# Redesigning a Minibinder Against a Bacterial Antibiotic Biosynthesis Monooxygenase

The target is an antibiotic biosynthesis monooxygenase from Bacteria; the sequence shown may be one domain of a longer protein. The binder is a minibinder of 83 residues. The two sequences are given first.

Target sequence: MSSDLAFYVQFQVKPERLEEWKDAVREVIDRMSAESTFVSCHMHQDIQDANRFTLYERWNEPSFETFMQNQLEAKSYRQAYHEKLPDMLAQPRTVSFLSHIQEWHQAR

Starting binder sequence: MNKEKVIELFNQGVELVKESSKLLYKFLKKQVEKTKEMIDQGYSNKDIIREGEKLLKFLHFDQPDGTQEAIKFIREGIKEAEK

A model of the two together, with the target as the first chain:
């Protein structure tokens, strides 16, 4: 099973827009979690910079192109969030698209 | 609509993200090439406008450097297609 697509997303949020951004990003992630190909999203705040956040997302989509078609082209729920996002960020977010190699879990 | 101008504007927008995201650039170029084929096959102005709106959706998602100016070119292309 090697069709798992992953994203690593980094945000630097304007301090004065932090609570607004948190509300917006949680709302869109809640909606993402209803998608049949959604696997997981782990959101973290940087321990040393309260305005810096990361998402690690996994999707059961076979490629970048298929994700763009199925989740962006075919859907509308992200549109308002993505359009206003630059106003809430101190710099453009970064998105790394990743393919899975291996994962380790604690032996029970 | 001036069909050549629409495609020129879409391409001008897409070129602005080439240096910041090769993955997005390659994907968007494929979409513009598909749009050009649709124009050549006689698709309606409404169909071409819809293709431009899809380009905006993709640009709003990834947002590499150049995206804000790229959006302006795509919107101008949509406006041309409305004529």
């Amino acid at each position: 099973m090697s069709s798992d697509l992953a994203f690593y997303v980094q945000f630097q949020v304007k301090p004065e827009r932090l609570e607004e951004w948190k509300d917006a990003v949680r709302e869109v992630i809640d909606r993402m979690s209803a998608e049949s190909t959604f696997v997981s999203c782990h959101m973290h705040q940087d321990i040393q910079d309260a305005n810096r956040f990361t998402l690690y997302e996994r999707w059961n989509e076979p490629s970048f192109e298929t994700f763009m078609q199925n989740q962006l082209e075919a859907k509308s729920y992200r549109q308002a969030y993505h359009e206003k996002l630059p106003d809430m960020l101190a710099q453009p977010r970064t998105v790394s698209f990743l393919s899975h190699i291996q994962e380790w879990h604690q032996a029970r | 609509m001036n069909k050549e101008k629409v495609i020129e504007l879409f391409n001008q927008g897409v070129e602005l993200v080439k240096e910041s995201s090769k993955l997005l650039y390659k994907f968007l170029k494929k979409q513009v090439e598909k749009t050009k084929e649709m124009i050549d096959q006689g698709y309606s102005n409404k169909d071409i406008i819809r293709e431009g709106e899809k380009l905006l959706k993709f640009l709003h998602f990834d947002q590499p450097d150049g995206t804000q100016e790229a959006i302006k070119f795509i919107r101008e292309g949509i406006k041309e297609a409305e004529k």

## The site and the starting interface

The effects on binding described here, like the structures themselves, come from computed models and not from experiments.

The target's site mixes greasy and charged residues. Its helices supply F64, F67, M68, L72, L85 and P86, together with the charged or polar E65, E73, R78, Q79, H82 and E83. Its strands add F7, V95 and F97, and its loops add K75, S76, P92 and R93.

The starting binder meets this surface mainly with its second and third helices. On helix 2, L23 lies against target F64 and F97, F27 against F64, E65 and M68, and K30 forms a salt bridge with E65. On helix 3, K54 pairs with E73, while the side chain of K57 hydrogen-bonds to the target backbone at E73 and K75 and rests on Q79. F58 covers M68, L72 and E73, and H60 touches E83. F61 sits among F67, M68, L72, H82 and F97, and its backbone hydrogen-bonds to R93. In the loop that follows, the side chain of Q63 hydrogen-bonds to the backbone of H82.

Each round below changes one or two binder residues in the current lead, which at first is the starting design. A mutation is carried forward only if the variant is predicted to bind better than that lead.

## Round 1: G77->A

G77->A is likely, relative to the current lead, neutral for binding the target. The lead is unchanged. Position 77 lies on helix 4 of the binder, where neither the original glycine nor the alanine makes a steady contact with the target. A methyl group added away from the interface probably has little to act on.

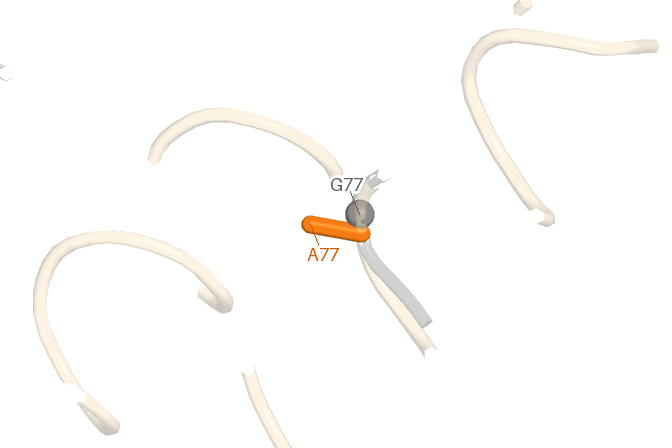
G77->A on the binder, with the old side chain in gray and the new one in orange; target residues are colored blue in these close-ups, but none is near enough to be drawn here. These views use one predicted model apiece and draw its polar contacts as dashes; the discussion ignores those that don't recur across predictions.

## Round 2: K57->R

Predicted binding by the K57->R variant resembles that of the current lead, so K57 stays. This helix 3 lysine uses its side chain to hydrogen-bond to the target backbone at E73 and K75, and it rests on Q79. The arginine bonds instead to the backbone of L72 and E73, and touches L72 and Q79. Both side chains are long and positively charged, which may be why one substitutes for the other so easily.

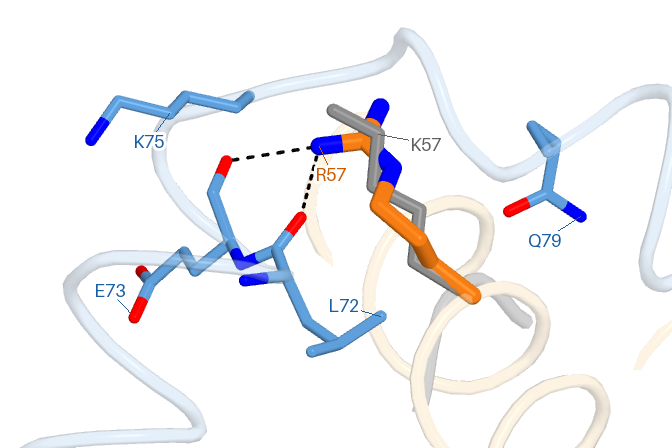
K57->R beside target residues L72, E73, K75 and Q79.

## Round 3: Q31->R

Now, when it comes to Q31->R, predicted binding to the target gets better, and the mutation is carried forward. On helix 2, Q31 has no steady contact with the target. R31 forms a salt bridge with target E73, the same acid that K54 engages from helix 3. The likely reason is charge: arginine is positive and E73 negative, whereas glutamine is neutral.

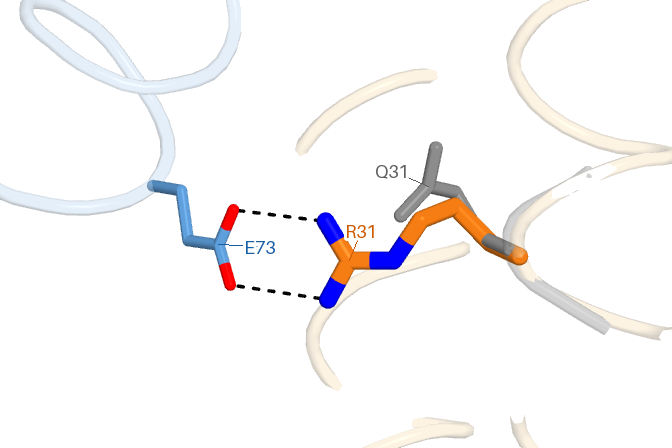
Q31->R beside target residue E73.

## Round 4: F61->W

The modelled interaction between the target and the F61->W variant is unaffected overall, and the lead keeps F61. In this lead, F61 on helix 3 touches F7, F67, M68, L72, H82 and F97 of the target, and its backbone hydrogen-bonds to R93. W61 keeps all of these contacts and adds F64, while K57 regains its contact with Q79. Tryptophan, like phenylalanine, is a large aromatic residue, so it plausibly does much the same work here.

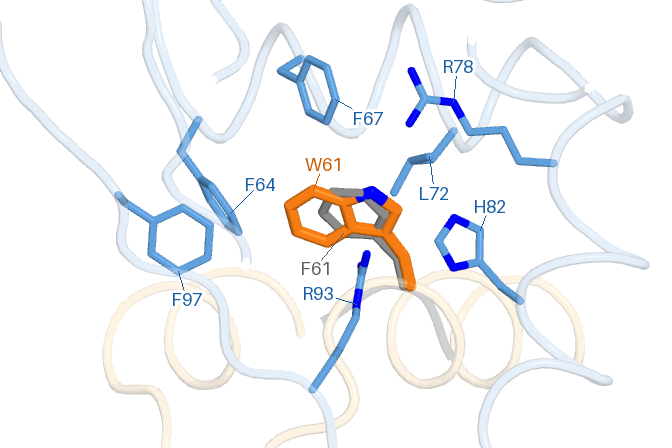
F61->W among target residues F64, F67, L72, R78, H82, R93 and F97.

## Round 5: L24->Y

Owing to L24->Y, the complex is expected neither to strengthen nor to weaken, and L24 is retained. This helix 2 leucine only grazes F64 and M68 on the target. The tyrosine settles more firmly against F64, and D62, elsewhere on the binder, gains a contact with V95. The contacts alone do not explain why these additions bring no predicted gain.

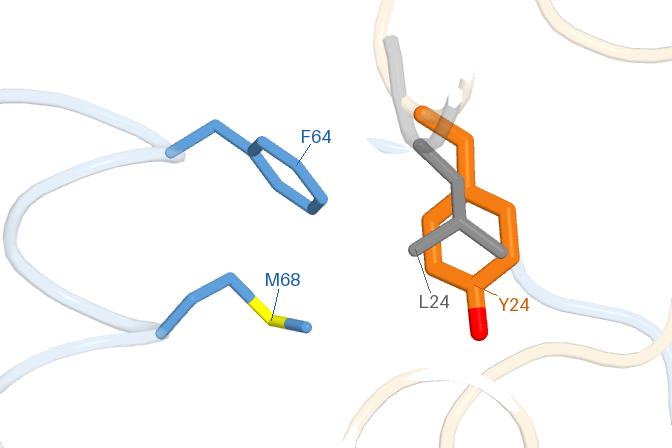
L24->Y beside target residues F64 and M68.

## Round 6: F61->N

F61->N, compared with the current lead, is predicted to reduce affinity for the target, and by a large margin. The lead keeps F61. The phenylalanine touches F7, F67, M68, L72, H82 and F97, with a backbone hydrogen bond to R93. For the asparagine variant the model settles on no dependable arrangement, so no new contacts can be read. Asparagine is smaller and polar, probably a poor replacement for an aromatic ring among so many greasy neighbors.

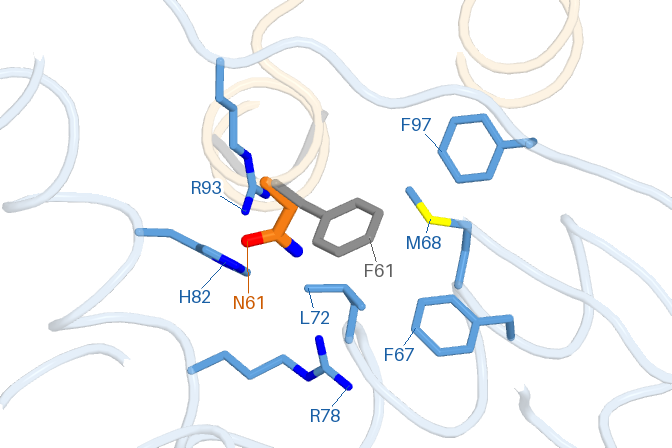
F61->N, with the variant laid onto the earlier design's pose, among target residues F67, M68, L72, R78, H82, R93 and F97.

## Round 7: R31->L

R31->L is likely, relative to the current lead, detrimental to binding the target, and R31 stays. The arginine on helix 2 forms a salt bridge with target E73; the leucine makes no steady contact at all. Leucine has no charge to offer the acid, which probably accounts for the loss.

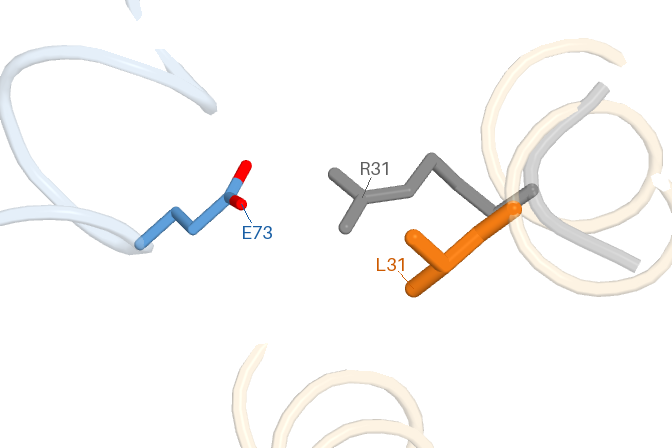
R31->L beside target residue E73.

## Round 8: F27->G

Predicted binding by the F27->G variant trails that of the current lead by a wide margin, so F27 remains. This helix 2 phenylalanine lies against F64, E65 and M68 of the target. With glycine in its place, the model gives no arrangement that can be trusted. Glycine has no side chain beyond a hydrogen, so the likeliest cause is the loss of the whole aromatic group.

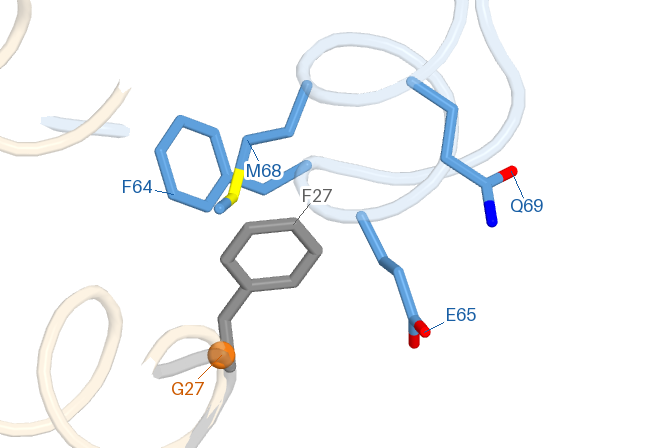
F27->G beside target residues F64, E65, M68 and Q69.

## Round 9: L23->M

Now, when it comes to L23->M, predicted binding to the target stays where it was, and so does the lead. L23, on helix 2, rests on target F64 and F97, and M23 rests on the same two residues. Both side chains are greasy and similar in size, which fits the even result.

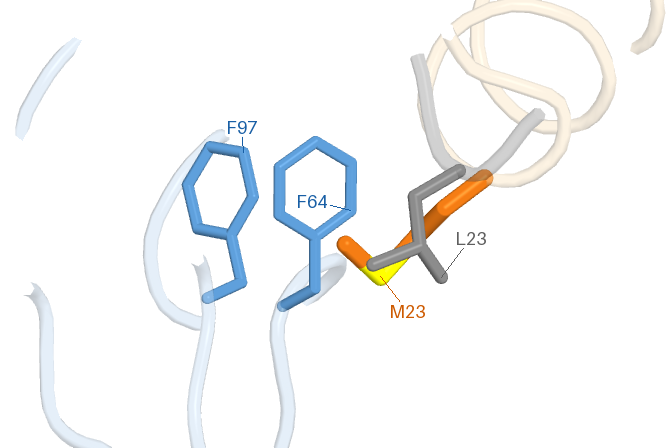
L23->M beside target residues F64 and F97.

## Round 10: D62->Y

The modelled interaction between the target and the D62->Y variant benefits, and Y62 joins R31 in the current lead. Near the end of helix 3, D62 touches only F97 of the target. Y62 reaches F64 and V95 as well as F97. An aromatic ring probably suits these greasy residues better than a negatively charged side chain does.

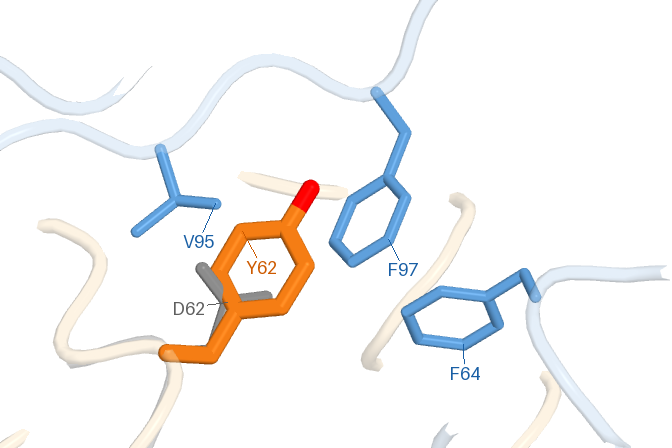
D62->Y beside target residues F64, V95 and F97.

## Round 11: F61->K

Owing to F61->K, the complex is predicted to weaken greatly, and F61 is kept. As before, the phenylalanine sits against F7, F67, M68, L72, H82 and F97, with its backbone hydrogen-bonded to R93. The lysine variant yields no reliable arrangement. Lysine is long enough to fill space, but its positive charge is likely a poor match for a largely greasy setting.

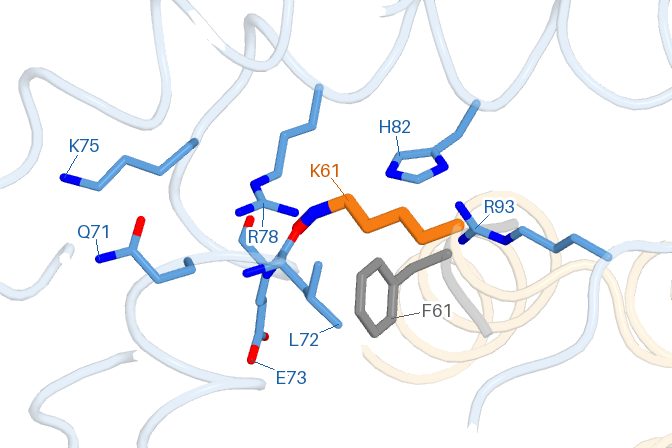
F61->K beside target residues Q71, L72, E73, K75, R78, H82 and R93.

## Round 12: R31->Q

R31->Q, compared with the current lead, is predicted to reduce affinity for the target, and R31 stays. This mutation restores the starting residue, now with Y62 present. The salt bridge to target E73 disappears and Q31 finds no steady partner; K57 also loses its side-chain hydrogen bond to the backbone of L72. Glutamine is polar but uncharged, so the result again suggests that position 31 contributes through its positive charge.

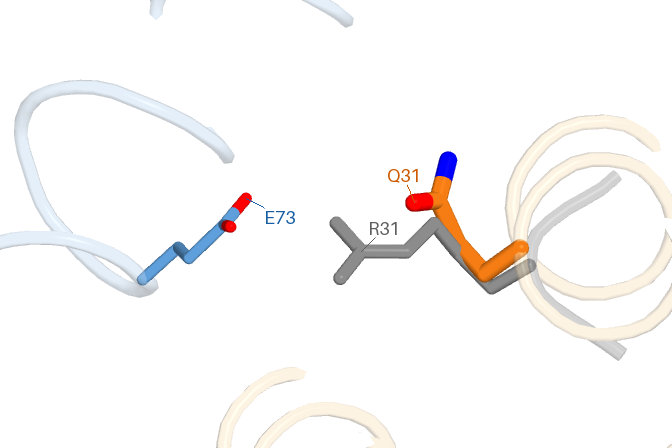
R31->Q beside target residue E73.

## Round 13: K30->L with F61->W

The pair K30->L and F61->W is likely, relative to the current lead, detrimental to binding the target, and neither mutation is carried forward. In this lead K30, on helix 2, has no steady contact, and L30 has none either. W61 keeps the contacts of F61, including the backbone hydrogen bond to R93, and adds F64 and V95. Elsewhere L24 gains F64 and Q63 gains L85, while Y62 loses F64. The contacts do not explain the decline, and since K30->L is not tried alone, the blame cannot be assigned.

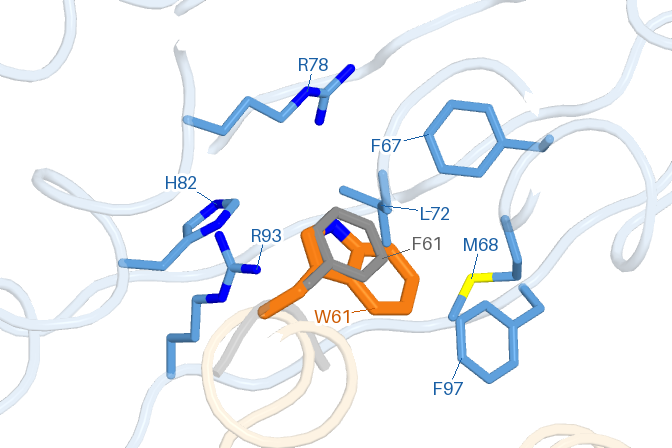
F61->W, from the pair with K30->L, among target residues F67, M68, L72, R78, H82, R93 and F97.

## Round 14: F27->H with Y62->F

Predicted binding by the variant carrying F27->H and Y62->F falls far short of that of the current lead, which keeps F27 and Y62. In the lead, F27 touches F64, E65 and M68 on the target, while Y62 touches F64, V95 and F97. The double variant has no dependable modelled arrangement. Histidine is more polar than phenylalanine, which may hurt at position 27, but the pair does not show how much each mutation contributes.

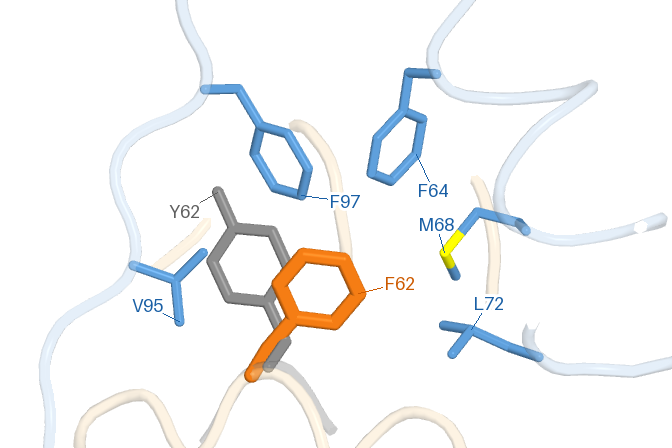
Y62->F, from the pair with F27->H, beside target residues F64, M68, L72, V95 and F97.

## Round 15: P64->G

Now, when it comes to P64->G, predicted binding to the target stays about the same, and P64 is retained. This loop proline has no steady contact, and the glycine merely brushes P92 and R93. Its neighbors shift, though: the backbones of Y62 and Q63 each hydrogen-bond with R93, and Q63 also rests on R93. Against that, H60 loses E83 and Y62 loses F64. The gains and losses may roughly cancel.

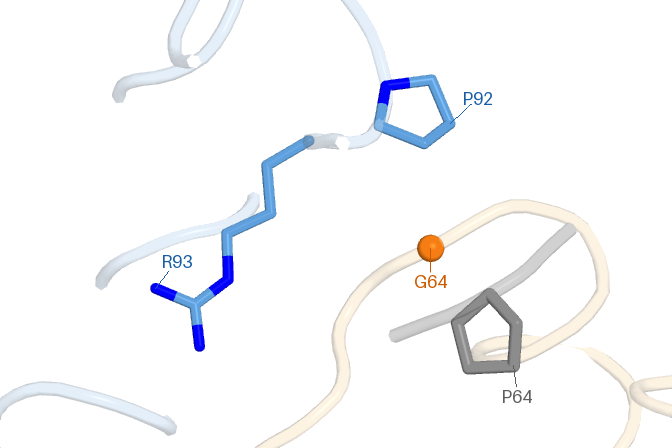
P64->G beside target residues P92 and R93.

## Round 16: F61->W with P64->G

The modelled interaction between the target and the variant carrying F61->W and P64->G benefits, and both mutations are carried forward. W61 keeps the contacts of F61 and adds F64, while G64 only skims P92 and R93. The backbones of Y62 and Q63 again hydrogen-bond with R93, and Q63 gains L85; Y62 gives up F64 and F97. The larger aromatic surface and the new backbone bonds may both help. Each mutation alone is neutral in an earlier round, F61->W in a lead that still has D62, so the credit belongs to the pair.

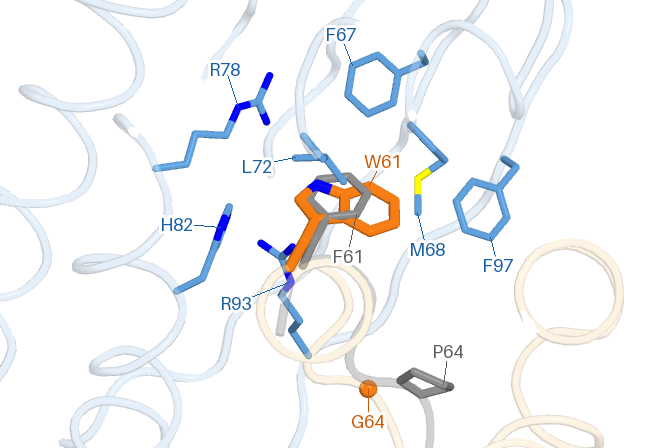
F61->W with P64->G, among target residues F67, M68, L72, R78, H82, R93 and F97.

## Round 17: F27->L

Owing to F27->L, the complex is predicted to weaken greatly, and F27 stays. The leucine still touches E65 and M68 on the target but no longer F64. K57, on helix 3, also loses its side-chain hydrogen bonds to the backbone of L72 and K75, and its contact with L72. Leucine is greasy but not aromatic, so greasiness alone is probably not enough at this position.

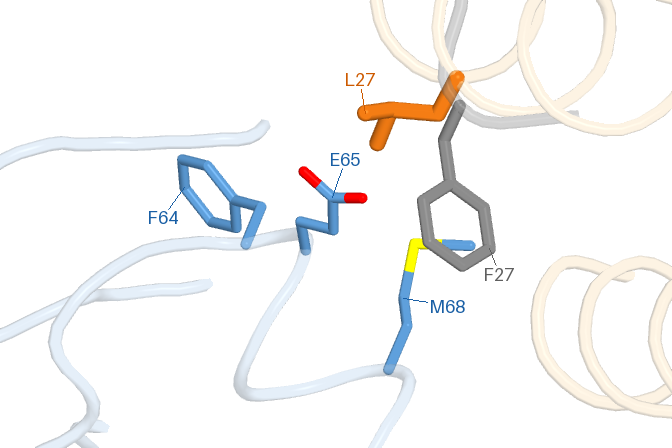
F27->L beside target residues F64, E65 and M68.

## Round 18: H60->K

H60->K, compared with the current lead, is predicted to preserve affinity for the target, without improving on it, so H60 remains. The histidine on helix 3 touches H82 and E83. The lysine gives up H82 but forms a salt bridge with E83. One contact is traded for another, which may be why the balance hardly moves.

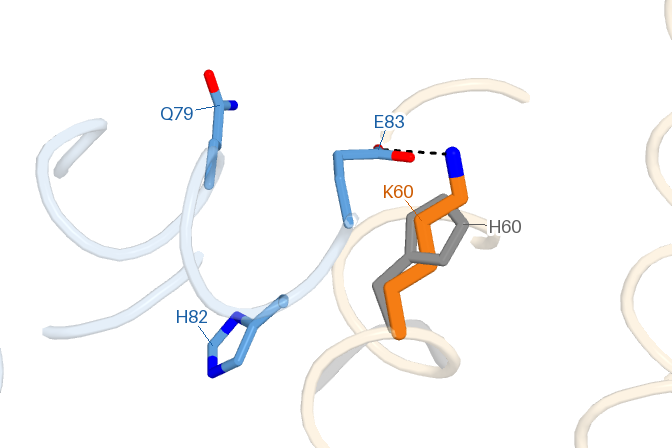
H60->K beside target residues Q79, H82 and E83.

## Round 19: N11->E

N11->E is likely, relative to the current lead, neutral for binding the target, and N11 is kept. Position 11 is on helix 1, and neither asparagine nor glutamate makes a steady contact with the target. A charge added there probably has no partner to meet.

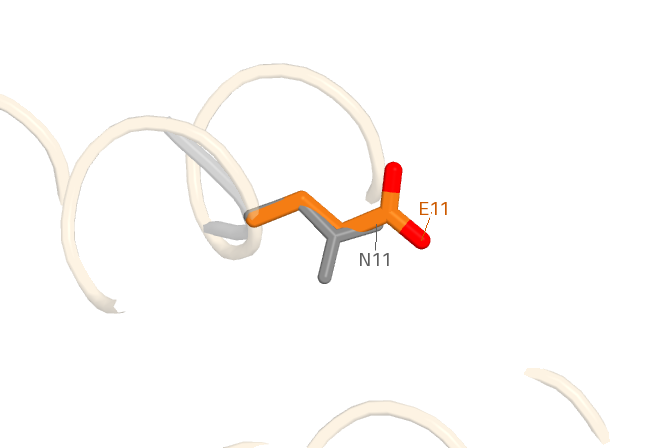
N11->E on the binder; no target residue is near enough to be drawn.

## The final design

The best design is the lead established in round 16. It differs from the starting binder by Q31->R, F61->W, D62->Y and P64->G, and it is predicted to bind far better than that starting point.

Final binder sequence: MNKEKVIELFNQGVELVKESSKLLYKFLKKRVEKTKEMIDQGYSNKDIIREGEKLLKFLHWYQGDGTQEAIKFIREGIKEAEK

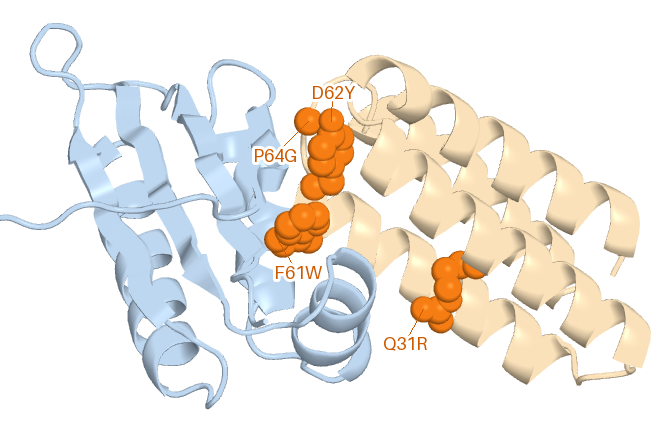
The whole final complex, with the target in pale blue, the binder in pale orange, and the side chains that differ from the start shown as orange spheres.

## What this target wants from a binder

The predictions favor a binder that sets aromatic side chains against the greasy part of the site and positive ones against its acids.

Positions 27 and 61 carry the most weight. At 27, facing F64, E65 and M68, phenylalanine is favored: glycine and leucine are each predicted to be far worse, and histidine fares no better in a pair that leaves its own share unclear. At 61, among F7, F67, M68, L72, H82 and F97, a large aromatic residue is needed. Phenylalanine and tryptophan both serve, while asparagine and lysine are predicted to be severely damaging. Tryptophan belongs to a predicted gain only together with glycine at 64, and that gain cannot be divided between them.

Position 31 calls for a positive charge facing target E73. Arginine is favored there over both glutamine and leucine, one polar and one greasy, which makes this the most consistently tested lesson about charge. Position 62 favors tyrosine over aspartate, near V95 and, in some of the models, F64 and F97. Whether the tyrosine's hydroxyl matters remains open, since phenylalanine is tried there only alongside a change at 27.

Other positions are more forgiving. Leucine and methionine are predicted to be equivalent at 23, lysine and arginine at 57, and histidine and lysine at 60. Position 30 remains uncertain: its lysine pairs with E65 in some models but not others, and its replacement by leucine is tried only in a pair. Mutations at 11 and 77, away from the target, change little.

The predictions therefore advise against shrinking or charging the side chain at 61, against giving up the phenylalanine at 27, and against removing the positive charge at 31. They also show that an added contact is not always an added benefit, as L24->Y illustrates.